Designing a Nanobody Against a YafO Family Toxin

The target is a type II toxin-antitoxin system YafO family toxin from Rhodoferax sp.: MKVHVTSQLSAQLLAVSQHAESVLVRKFTEWKSGPDDGHYWFSQNKRGDDCLLFHVHLIPNNEPAARREWDRLWRGPPVRPWRRRSDRYLLYADGKRHGYLLIALLEDPGAHDLWQPLNRKMLEDFVVVADNFDFNGSVP

The starting binder is this nanobody, numbered sequentially along its chain: EVQLVESGGGQVETGGSLRLSCQASGSIFNPDLFAWFRQRPGKEREFVATIGKSGRPITYGSSVKGRFTISRDNAKSTVYLQMNSLKPEDTAVYYCYAVKGDLKSWGQGTQVTVSS

All structures and changes in binding here are computed predictions, not measurements.

Does changing the binder's tyrosine 97 to isoleucine outperform the starting design? No, it is predicted to underperform badly. Tyr97, in the CDR3 loop, rests against Ala11 and Leu14 on a target helix. With isoleucine, the binder has no reliably predicted position on the target. A short, branched side chain may be unable to cover the surface that the ring reaches. The starting design remains the incumbent, the best so far.

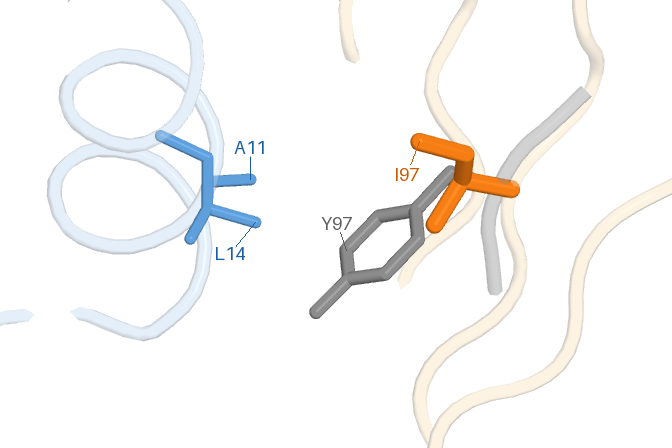
Tyrosine 97 (gray) to isoleucine (orange), overlaid on the earlier pose, with target Ala11 and Leu14 (blue). These views use one predicted model apiece and draw its polar contacts as dashes; some don't hold up in repeat predictions, and the text doesn't count them.

Does changing the binder's isoleucine 58 to valine damage the interface? No, it likely benefits binding. This CDR2 residue grazes target Gln8 and Met122, and valine, one carbon smaller, also brushes Phe126. Elsewhere, binder Ser62 gains a hydrogen bond to the backbone of target Asp108, while binder Pro57 loses its packing against target Asp125. The trimmed side chain may let the loop settle differently. This design becomes the incumbent.

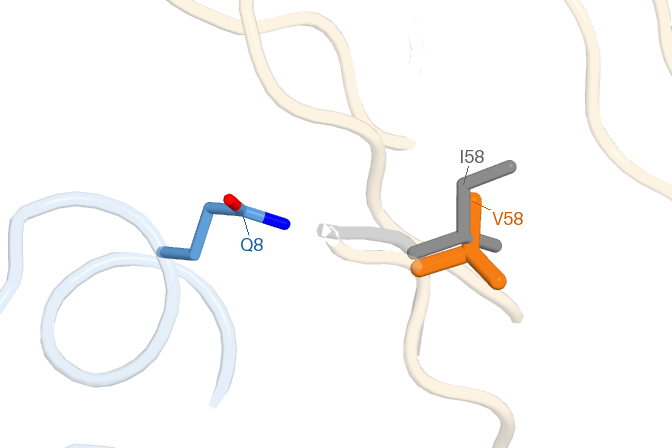
Isoleucine 58 to valine, with target Gln8.

Would changing the binder's new valine 58 to tyrosine make it bind any differently? Yes, much more weakly, according to the prediction. Valine's light contacts with target Gln8, Met122 and Phe126 give way to an uncertain complex. With valine ahead of isoleucine and tyrosine far behind, room here seems limited. Val58 stays.

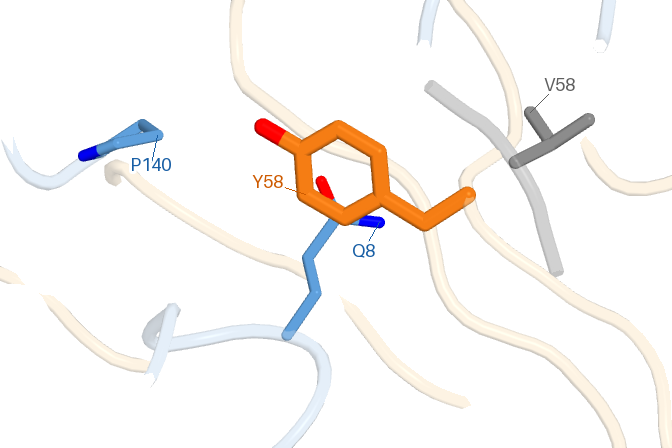
Valine 58 to tyrosine, overlaid on the earlier pose, with target Gln8 and Pro140.

Is it fair to say that changing the binder's proline 57 to arginine beats the incumbent? No, predicted binding falls far short. Pro57, in CDR2, lies against target Gln8 and Phe126, and its backbone forms a hydrogen bond with that glutamine. The arginine design finds no dependable placement. Proline's ring restrains the backbone, a job that a long, flexible, charged residue probably cannot do.

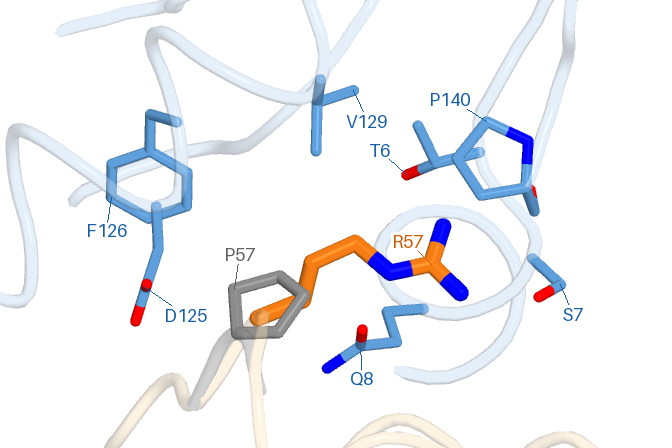
Proline 57 to arginine, overlaid on the earlier pose, with target Thr6, Ser7, Gln8, Asp125, Phe126, Val129 and Pro140.

Does changing the binder's proline 57 to tyrosine harm the interface? Yes, binding likely suffers greatly. An aromatic ring could in principle stack against target Phe126, which proline touches, but no convincing arrangement emerges. Tyrosine may be too bulky, or may leave the loop too free.

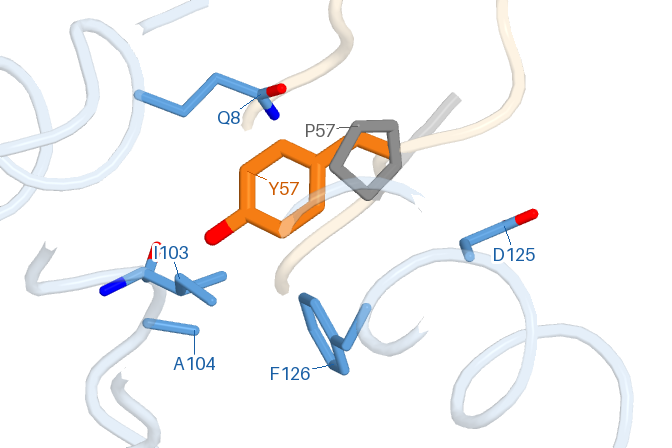
Proline 57 to tyrosine, overlaid on the earlier pose, with target Gln8, Ile103, Ala104, Asp125 and Phe126.

Would changing the binder's threonine 59 to serine alter binding? Yes, it is predicted to be far weaker. Thr59, in CDR2, only skims target Gln12, Leu105, Leu106 and Phe126. Serine keeps the hydroxyl and drops a methyl group, yet the binder's placement becomes uncertain. Such faint contacts hardly explain the loss, though threonine's branching may help hold the local backbone in shape.

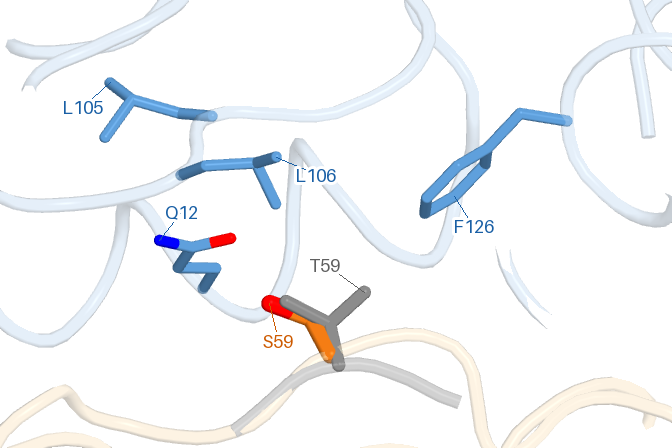
Threonine 59 to serine, overlaid on the earlier pose, with target Gln12, Leu105, Leu106 and Phe126.

Does changing the binder's isoleucine 51 to leucine improve on the incumbent? No, it is predicted to do much worse. Both residues make only glancing contact with target Gln8, so the contacts do not explain the result. Moving the side chain's branch point may disturb the way CDR2 sits against the rest of the nanobody.

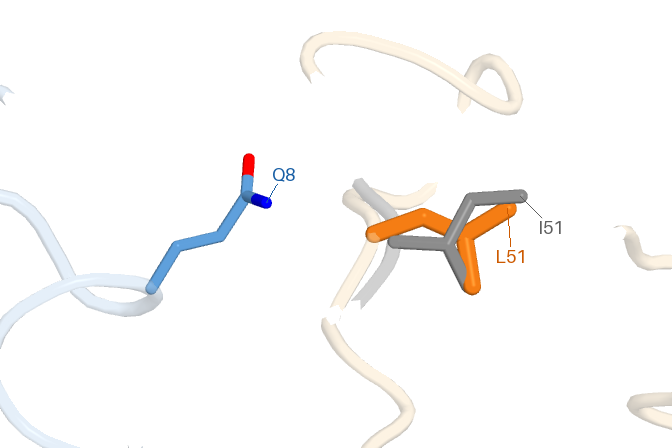
Isoleucine 51 to leucine, with target Gln8.

Is the interface damaged by changing the binder's threonine 50 to serine? Yes, binding likely suffers severely. Thr50, in CDR2, presses against target Gln8, and with serine the complex cannot be modelled with confidence. The missing methyl group may be needed to fit against the glutamine or to steady the binder's strand.

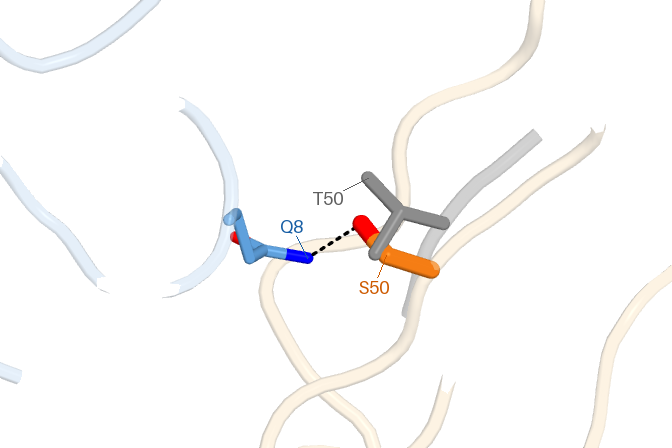
Threonine 50 to serine, with target Gln8.

Would changing the binder's proline 57 to serine make a difference to binding? Yes, it is expected to be much weaker. Proline's contacts with target Gln8 and Phe126 are replaced by no trustworthy arrangement. Because serine is small, excess bulk cannot explain all the losses at this position. The loss of proline's compact, rigid ring is the likelier common cause.

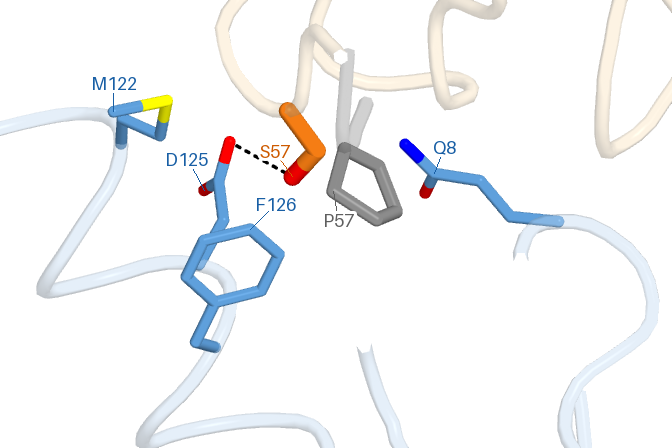
Proline 57 to serine, with target Gln8, Met122, Asp125 and Phe126.

Does changing the binder's valine 99 to threonine outperform the incumbent? Yes, it is predicted to bind better. Neither residue at this CDR3 position keeps a steady contact with the target, so the contacts offer no explanation. Threonine has valine's shape with a hydroxyl in place of a methyl, which might suit the loop's own surroundings. This design, which also carries Val58, becomes the incumbent.

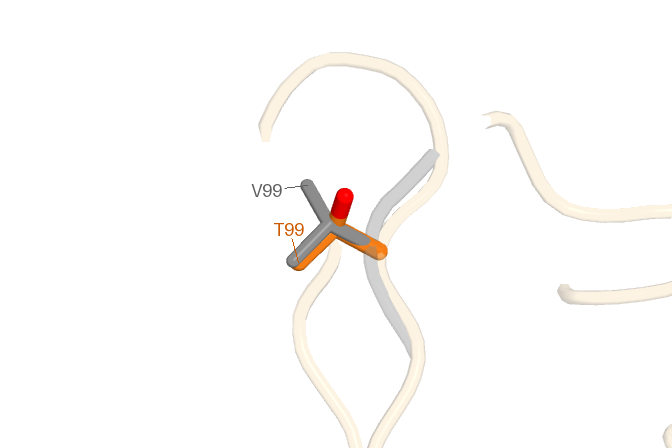
Valine 99 to threonine, with no target residue near enough to be drawn.

Does changing the binder's tyrosine 97 to glutamine hurt the interface? Yes, binding likely suffers heavily. Tyrosine covers target Ala11 and Leu14, whereas the glutamine design has no clear place on the target. A flexible, polar amide is probably a poor substitute for a broad ring against these nonpolar side chains.

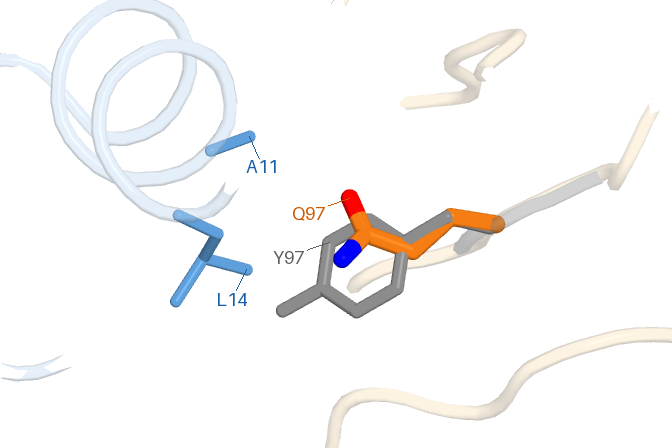
Tyrosine 97 to glutamine, overlaid on the earlier pose, with target Ala11 and Leu14.

Would changing the binder's glycine 52 to glutamate leave it binding any differently? Yes, far more weakly in the prediction. Gly52, in CDR2, scarcely meets target Gln8. Glutamate packs against that glutamine, and binder Thr50 gains a hydrogen bond to it, so added contact is no guarantee of improvement. Crowding a charge into the interface, or losing glycine's backbone freedom, may cost more than the contacts return.

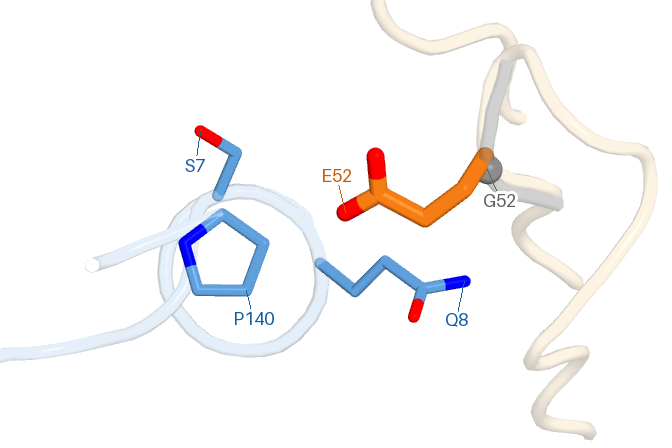
Glycine 52 to glutamate, with target Ser7, Gln8 and Pro140.

Can changing the binder's tyrosine 97 to phenylalanine be said to beat the incumbent? No, it is predicted to trail by a wide margin. The ring still lies against target Ala11 and Leu14, while binder Leu33 gains packing with target Ala11, and binder Arg56 with the similarly charged target Lys121. The edit removes only a hydroxyl, which suggests that this group matters, although the contacts show no partner for it on the target.

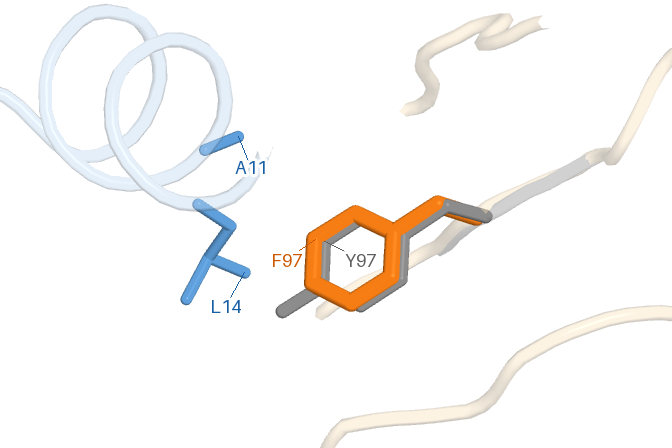
Tyrosine 97 to phenylalanine, with target Ala11 and Leu14.

Does changing the binder's tyrosine 97 to leucine damage the interface? Yes, binding likely drops sharply. Leucine is nonpolar, like target Ala11 and Leu14, but swapping it for the ring leaves the binder's position in doubt. Taken with isoleucine, glutamine and phenylalanine, this suggests that the site needs tyrosine's full combination of reach, ring and hydroxyl.

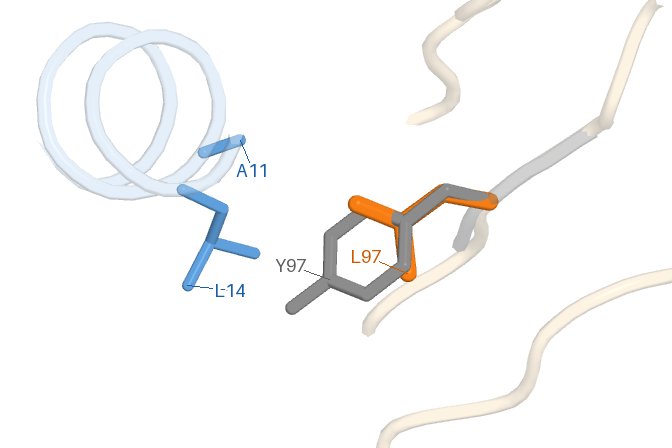
Tyrosine 97 to leucine, overlaid on the earlier pose, with target Ala11 and Leu14.

Would changing the binder's leucine 33 to isoleucine affect binding? Yes, it is predicted to be much stronger. This CDR1 residue sits against target Ser7 and Gln8 both before and after, so no new contact accounts for the gain. Isoleucine branches closer to the backbone, which may steady the binder or fit the target helix more snugly. This design becomes the incumbent, keeping Val58 and Thr99.

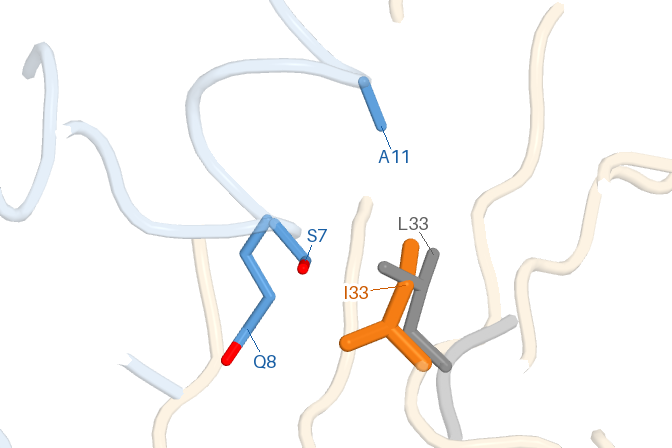
Leucine 33 to isoleucine, with target Ser7, Gln8 and Ala11.

Does changing the binder's alanine 35 to isoleucine outdo the incumbent? No, its computed binding is far poorer. Ala35, in CDR1, just reaches target Ala11, and the isoleucine design yields no credible complex. A light contact need not mean spare room, and the larger side chain may crowd the helix or neighboring binder residues.

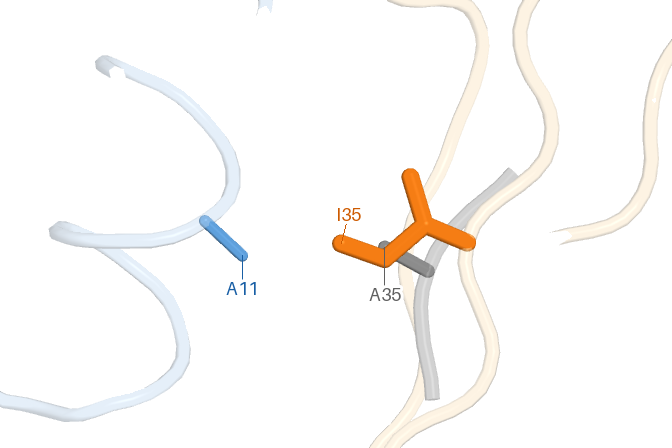
Alanine 35 to isoleucine, with target Ala11.

Is the interface harmed by changing the binder's proline 57 to phenylalanine? Yes, binding likely suffers a great deal. In the incumbent, Pro57 nestles against target Gln8, Phe126 and Val129 and keeps its backbone hydrogen bond to the glutamine. Phenylalanine might seem to suit this partly nonpolar patch, but it gives no reliable docking. As with arginine, tyrosine and serine, the loss of proline's shape is a plausible cause.

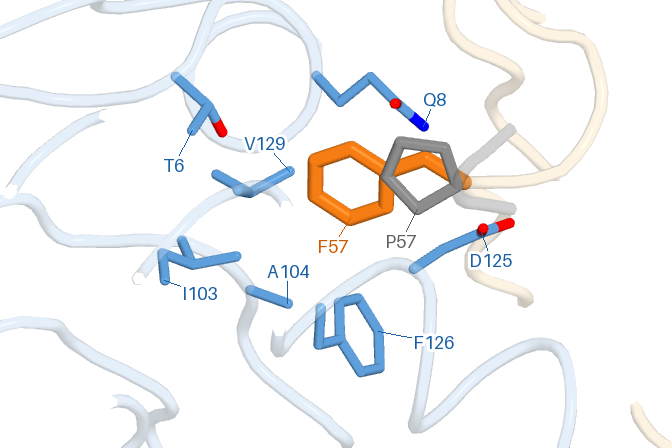
Proline 57 to phenylalanine, with target Thr6, Gln8, Ile103, Ala104, Asp125, Phe126 and Val129.

The best design overall combines isoleucine 58 to valine, valine 99 to threonine and leucine 33 to isoleucine. Its interface is confidently modelled, and it is predicted to bind far better than the starting design.

Its sequence is: EVQLVESGGGQVETGGSLRLSCQASGSIFNPDIFAWFRQRPGKEREFVATIGKSGRPVTYGSSVKGRFTISRDNAKSTVYLQMNSLKPEDTAVYYCYATKGDLKSWGQGTQVTVSS

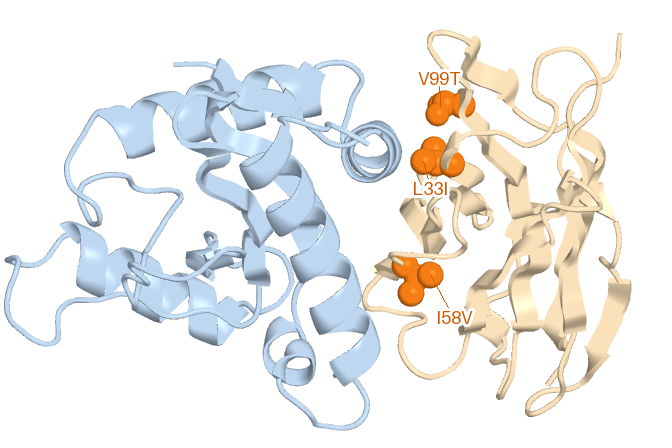
The final complex, with the target pale blue, the binder pale orange and the side chains that differ from the start as orange spheres.

The predictions favor a binder that fits closely around the target helix running from Ser7 to Ala15. Binder Ile33, Thr50 and Pro57 gather around target Gln8, and the preferred side chains are isoleucine over leucine at 33, threonine over serine at 50, and rigid proline at 57, which also meets target Phe126 and Val129. Aromatic binder residues cover the rest of the helix, with Tyr97 on target Ala11 and Leu14, Phe37 on target Leu14 and Ala15, and Phe47 on target Gln12. Of these, only position 97 is tested, and it favors tyrosine even over phenylalanine.

Beyond that helix, binder Arg56 meets target Asp125 and binder Tyr60 meets target Met122, while binder Ser62 and Lys65 form hydrogen bonds to the target backbone at Asp108 and Gly110, respectively. No edit tests their importance.

Where the binder touches the target lightly or not at all, the predictions favor small Ala35 and Gly52, and side chains that branch near the backbone in Ile51, Val58, Thr59 and Thr99. They disfavor bulk at 35 or 58, glutamate at 52, leucine at 51, serine at 50 or 59, and every replacement tried for Pro57 or Tyr97. The predicted gains all come from swaps between closely similar side chains, but equally modest swaps also bring large losses, so each position needs to be judged separately.